Minibinder variants against a bacterial secretion system C-terminal sorting domain

A lysine on one of the target's strands stood out at this site, with binder side chains gathered along its hydrocarbon stem and around its charged tip. The target was a bacterial secretion system C-terminal sorting domain-containing protein, possibly a single domain of it, and the binder was an 84-residue minibinder. Every effect on binding described here, like every structure, was predicted by computation rather than measured.

Target sequence: MHLTLMDAVGVSDENINPSNYKLYAPYPNPFNPITTIQYQLPERSNVSISIYDMNGRFVKNLINNTQNAGLRSIQWDATNHKALNVTAGVYLYKIEAGTFIDTKKMVLLK

Starting binder sequence: DDDDADDAAVVAGFRAAIREVREENPEDTDRQNAVMTLRAQLEALKALPPKRRRRTVRRRIRIFSGVNEPDTPIILSVLRKALQ

In silico complex, binder last:
Amino acid sequence: MHLTLMDAVGVSDENINPSNYKLYAPYPNPFNPITTIQYQLPERSNVSISIYDMNGRFVKNLINNTQNAGLRSIQWDATNHKALNVTAGVYLYKIEAGTFIDTKKMVLLK
Amino acid sequence: DDDDADDAAVVAGFRAAIREVREENPEDTDRQNAVMTLRAQLEALKALPPKRRRRTVRRRIRIFSGVNEPDTPIILSVLRKALQ
């Protein structure tokens, strides 16, 4: 059994070409103070991910750039755009990737 | 001032509605996730001045109507009951 078979089975995420856009539930959730937001792009896309509080107020833009197709992730550390800690509670994260738009929620403890 | 009793009742109604969701089908994962979110919302609501609680619940109904998750209808149901 050769190493090339094992290497081929260990395909990196950059080799995955999803068939659709998707925004995933964050992990962990609830979180304190770091969570990972995962999403997938079926094609090269302009991607913006923004955080809002549960009253709809802007907290922070996590990313606003062009990204290649694939499975992607980004972390949020519970800070606002001024790098100050936010309060515990419910937060929303919204993705805009081309015409794809989706919004999900997450719970920050402490 | 005269609205303080109605605003205080919002928290009691919210808590009671959360209890109903928990008890109706406790094994349902969507209900469990909704309860987790609703408890965090309730704690944040309690930190507000009583006079702001009802309008804050109305704002949250608008905001969460745009959230695309299976537990969202449960969350909205509780928020609406808290205003009744």

That lysine was K105. It lay in the target strand containing D102, T103, K104 and V107, near a hydrophobic patch formed by V90 and L92 and the loop residue M54. The binder met this surface with helices 2, 3 and 4 and the loop after helix 3. Each variant was built on the template, meaning the best design so far, which at first was the starting binder.

The first change was F64Y in binder helix 3, where the phenylalanine rested against target M54, V90, L92 and K105. Computed binding went down sharply. The tyrosine touched only K105, and binder N68 lost its hydrogen bond to target D102. The added hydroxyl was probably hard to accommodate against a nonpolar patch.

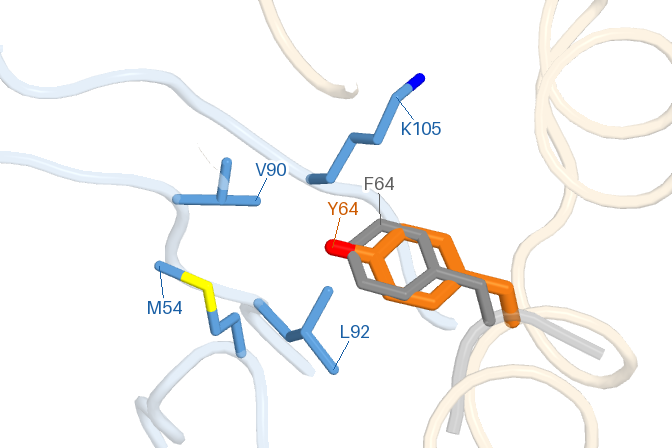
F64Y beside target M54, V90, L92 and K105, with the old side chain in gray, the new one in orange and target residues in blue. Dashes in these pictures mark polar contacts in a single prediction; a bond that most other predictions lack is treated as absent in the text.

E69Q altered a binder loop glutamate that lay against target K104, formed a salt bridge with K105 and hydrogen-bonded to the K105 backbone. The change was predicted to be harmless but no help, and the template stayed. Glutamine kept the packing and backbone bond and replaced the salt bridge with a hydrogen bond, which apparently made up for the missing charge.

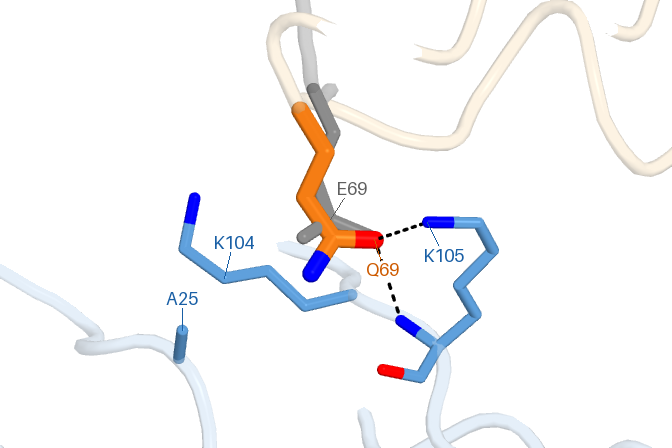
E69Q with target A25, K104 and K105.

The next variant combined M36S, at a helix 2 methionine touching target P30 and V107, with F64Y over the hydrophobic patch. The predicted loss was large. No reliable bound arrangement emerged. Since F64Y had been very damaging alone, the effect of the serine could not be separated out.

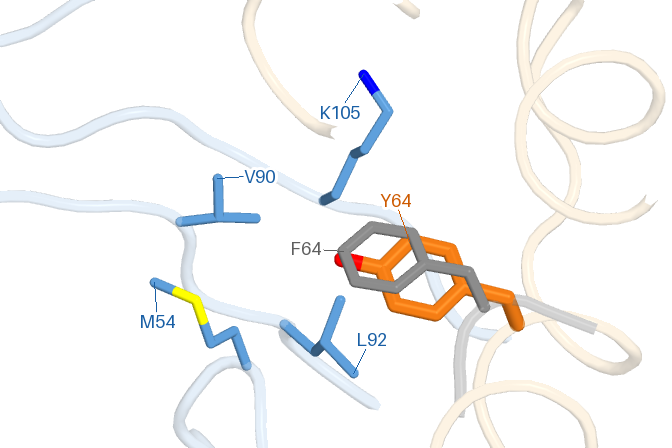
The F64Y change of this pair, with target M54, V90, L92 and K105.

V67A trimmed a binder loop valine that sat along target T103, K104 and K105. The modelled interaction got much weaker, and the binder could not be placed with confidence. The valine's branched side chain may have been needed to seat the loop against the strand.

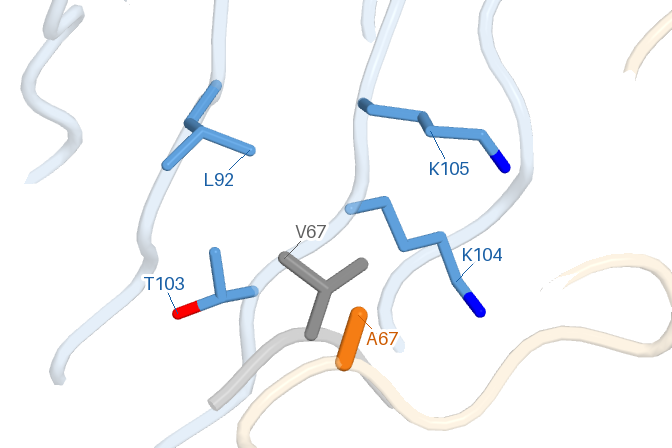
V67A near target L92, T103, K104 and K105.

E69D shortened the loop glutamate that contacted target K104 and paired with K105. Computed binding went up, and this variant became the template. Aspartate kept those interactions and added a salt bridge to K104. Nearby, binder N68 now leaned on target D102, while binder V67 left T103. The shorter side chain probably held its charge where both lysines could reach it.

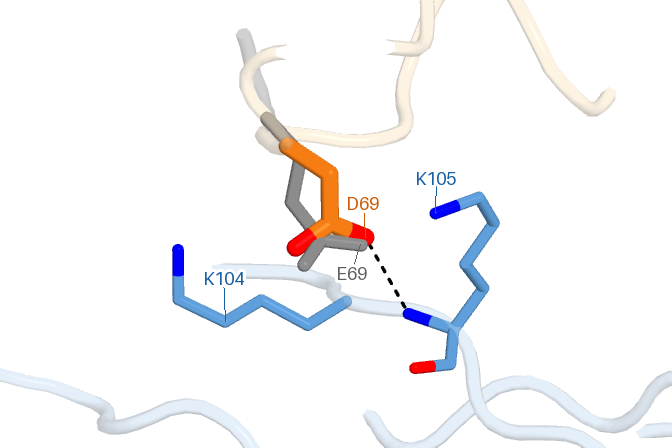
E69D with target K104 and K105.

F64M replaced the ring on the hydrophobic patch, and in the same variant D71S replaced a helix 4 aspartate that formed a salt bridge with target K105. Together they were predicted to be harmful. M64 touched only K105, to which binder S71 and T37 made hydrogen bonds. Binder D69 lost its hold on K104, and binder R60 lost a hydrogen bond it made to target N55 in the template. Poorer coverage of the patch and weaker charge pairing could each have contributed.

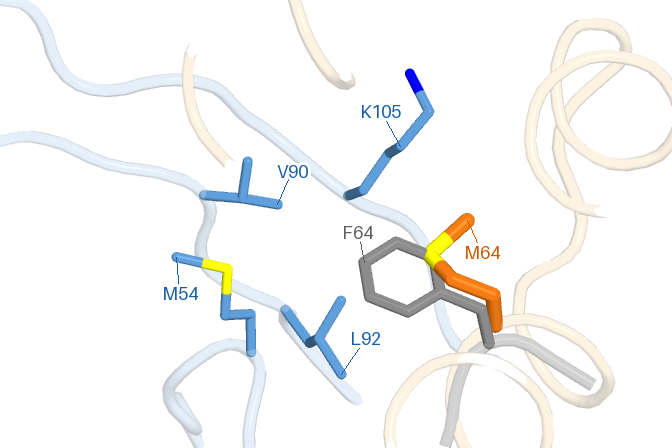
F64M beside target M54, V90, L92 and K105.

In helix 3, R59K exchanged an arginine resting on the target's loop residue N55 for another positive side chain. Computed binding held about level. Lysine still lay against N55 and gained a hydrogen bond to its backbone, which seemed to be worth little. The change was not kept.

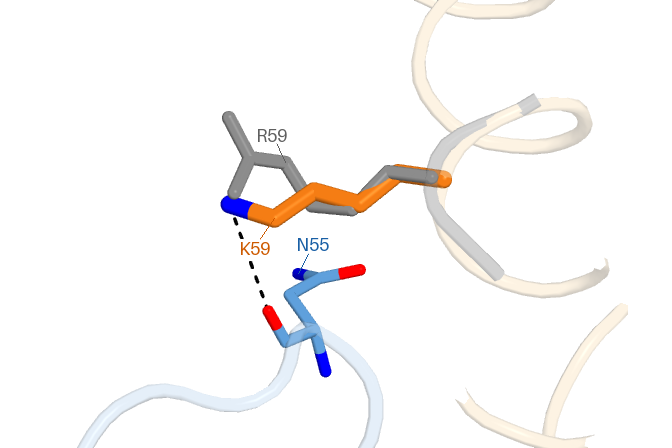
R59K next to target N55.

R59F put an aromatic ring in place of the same arginine beside target N55. There was no clear predicted gain or loss. The ring maintained that contact, while binder I63 lost its own with N55. Positive charge appeared dispensable at this position.

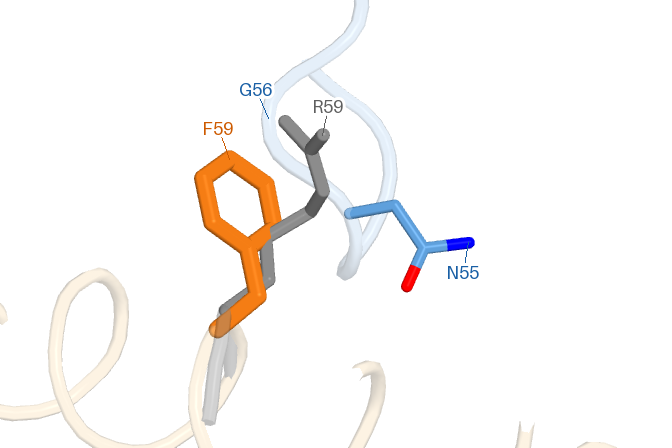
R59F with target N55 and G56.

Q41N shortened a helix 2 glutamine that touched target M54, and came with D69Q at the aspartate bridging target K104 and K105. Computed binding fell steeply. N41 only grazed M54 and V90, binder F64 lost contact with M54, and Q69 hydrogen-bonded to K105 but made no salt bridges. Glutamine at 69 had earlier matched glutamate, which aspartate then beat, so D69Q probably explained part of the loss. Looser packing around M54 may have added to it.

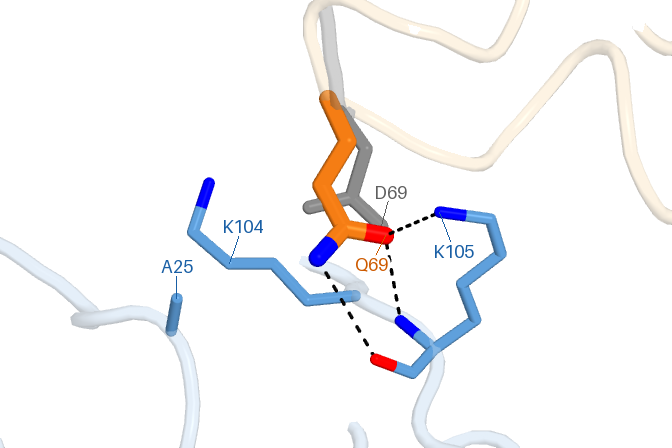
D69Q with target A25, K104 and K105.

D71Y introduced a tyrosine where the helix 4 aspartate paired with target K105. This was predicted to be very harmful. The model gave no dependable complex, so the new contacts were unknown. Loss of the salt bridge, crowding by the ring, or both could have been responsible.

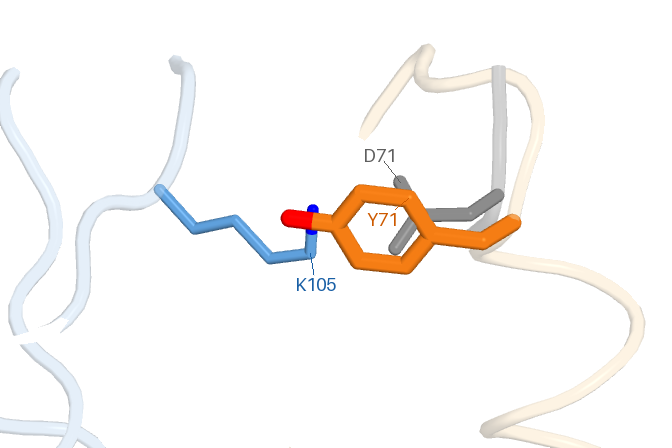
D71Y near target K105, with the variant laid onto the earlier design's pose.

R59E reversed the charge of the helix 3 arginine lying against target N55. The modelled interaction was about as strong as before, although glutamate made no lasting contact with the target. With positive, aromatic and negative replacements all tolerated, position 59 seemed to contribute little. The template kept its arginine.

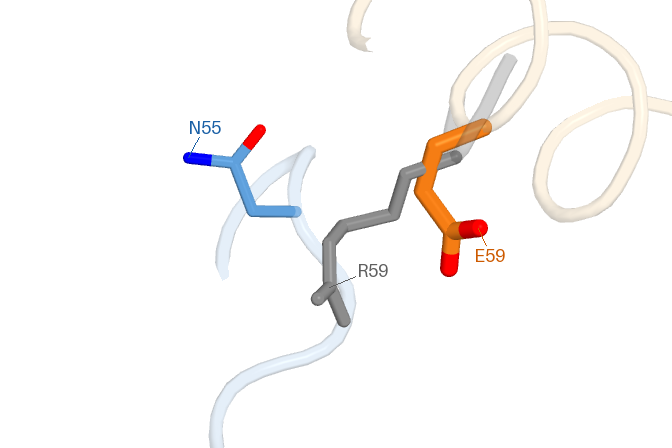
R59E next to target N55.

D69Y placed a large neutral ring at the loop aspartate that engaged target K104 and K105. A large predicted loss followed, and the binder's position on the target became uncertain. Neutral glutamine had been tolerated in place of glutamate, so the tyrosine's bulk probably mattered in addition to the missing charge.

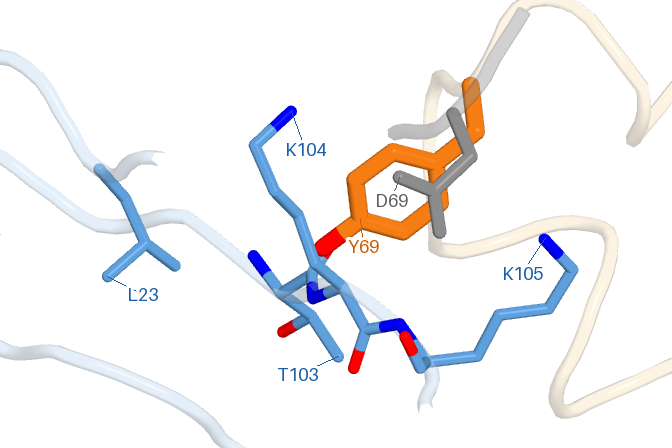
D69Y near target L23, T103, K104 and K105, with the variant laid onto the earlier design's pose.

F64D substituted an acid for the phenylalanine on target M54, V90, L92 and K105. Computed binding went far down. The binder shifted, D64 found no stable partner, and the hydrogen bond from binder R60 to target N55 disappeared. As with tyrosine and methionine, the replacement failed to cover the patch, and a short charged group was presumably especially ill suited to it.

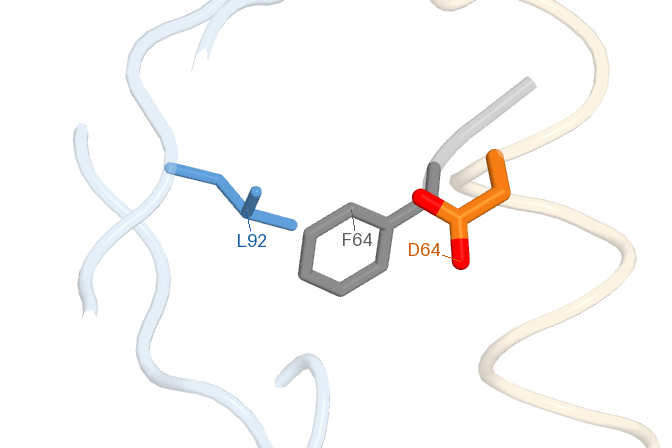
F64D near target L92, with the old binder laid onto the new pose.

V57I slightly enlarged a helix 3 valine that had no consistent contact with the target. The change was predicted to be neutral and was not carried forward. Isoleucine also stayed out of the interface, which probably explained the lack of effect.

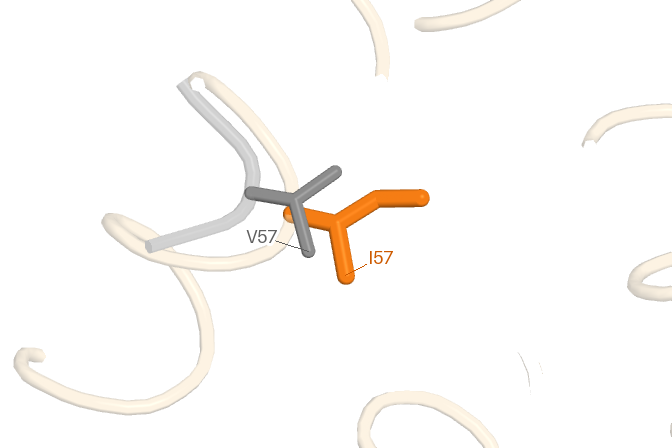
V57I, with no target residue close enough to be drawn.

F14M replaced a phenylalanine in helix 1, likewise outside the interface. The modelled interaction got stronger, and F14M joined E69D in the template. Methionine did not engage the target either, so the contacts did not explain the gain. An effect on the binder's own packing was possible but untested.

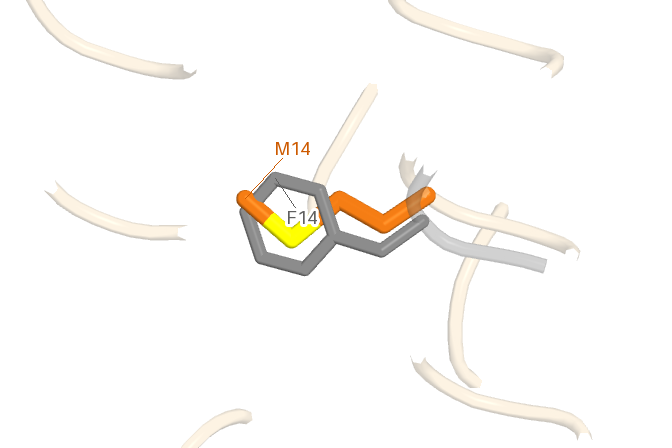
F14M, with no target residue near enough to appear.

M36V shortened the helix 2 methionine on target P30 and V107, while R60L replaced the helix 3 arginine that lay on target M54 and hydrogen-bonded to N55. Computed binding was essentially unchanged, and the pair was not adopted. Valine kept the methionine's partners, and leucine kept M54 but lost the hydrogen bond. Elsewhere, binder Q41 reached V90, R59 bonded to N55 and I63 moved from N55 to M54, while F64 slipped off V90 and L92. These gains and losses may have cancelled.

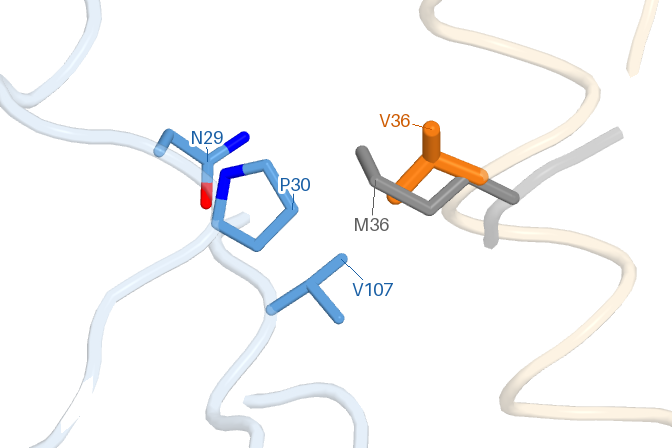
M36V, from the pair with R60L, beside target N29, P30 and V107.

M36V was then paired with R60W, again replacing the methionine on target P30 and V107 and the arginine on M54 and N55. The result was a predicted gain, and both changes entered the template. V36 still touched P30 and V107, and W60 both rested on M54 and hydrogen-bonded to N55. Because the preceding variant also carried V36, the comparison favored tryptophan over leucine at 60, plausibly because the indole offers a broad nonpolar face together with a hydrogen-bond donor. Whether the valine itself helped remained unknown.

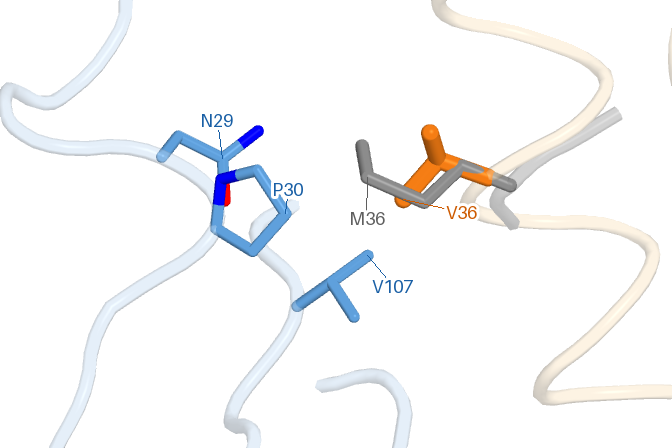
M36V, from the pair with R60W, beside target N29, P30 and V107.

That variant was the best design overall, carrying F14M, M36V, R60W and E69D. Its computed binding was far above that of the starting binder, and its interface was predicted with confidence.

Final binder sequence: DDDDADDAAVVAGMRAAIREVREENPEDTDRQNAVVTLRAQLEALKALPPKRRRRTVRRWIRIFSGVNDPDTPIILSVLRKALQ

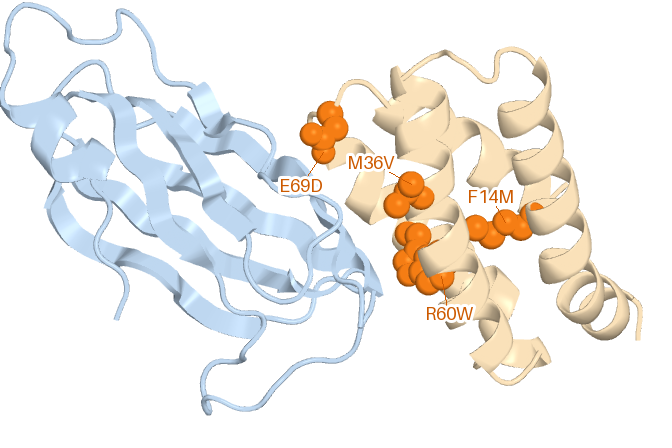
The whole final complex, with the target in pale blue, the binder in pale orange and the side chains that differ from the start as orange spheres.

Taken together, the predictions favored a binder that covered the target's hydrophobic patch and set acids beside its lysines. Binder position 64 did best as phenylalanine on target M54, V90, L92 and K105, and position 67 preferred valine to alanine against the strand. Position 69 favored the short acid aspartate, paired with both K104 and K105, while D71 also met K105. Binder N68 hydrogen-bonded along target D102 to K104, and binder T37 and I75 lay against K105, although these positions were never varied.

Toward the target's loops, the favored combination was tryptophan at binder position 60, on M54 and N55, with a nonpolar residue such as valine at 36, on P30 and V107. Position 59 accepted varied chemistry, and methionine at 14 was predicted to help from outside the interface. The predictions argued against polar or charged groups at 64, a smaller side chain at 67, and bulky neutral rings in place of the acids at 69 and 71.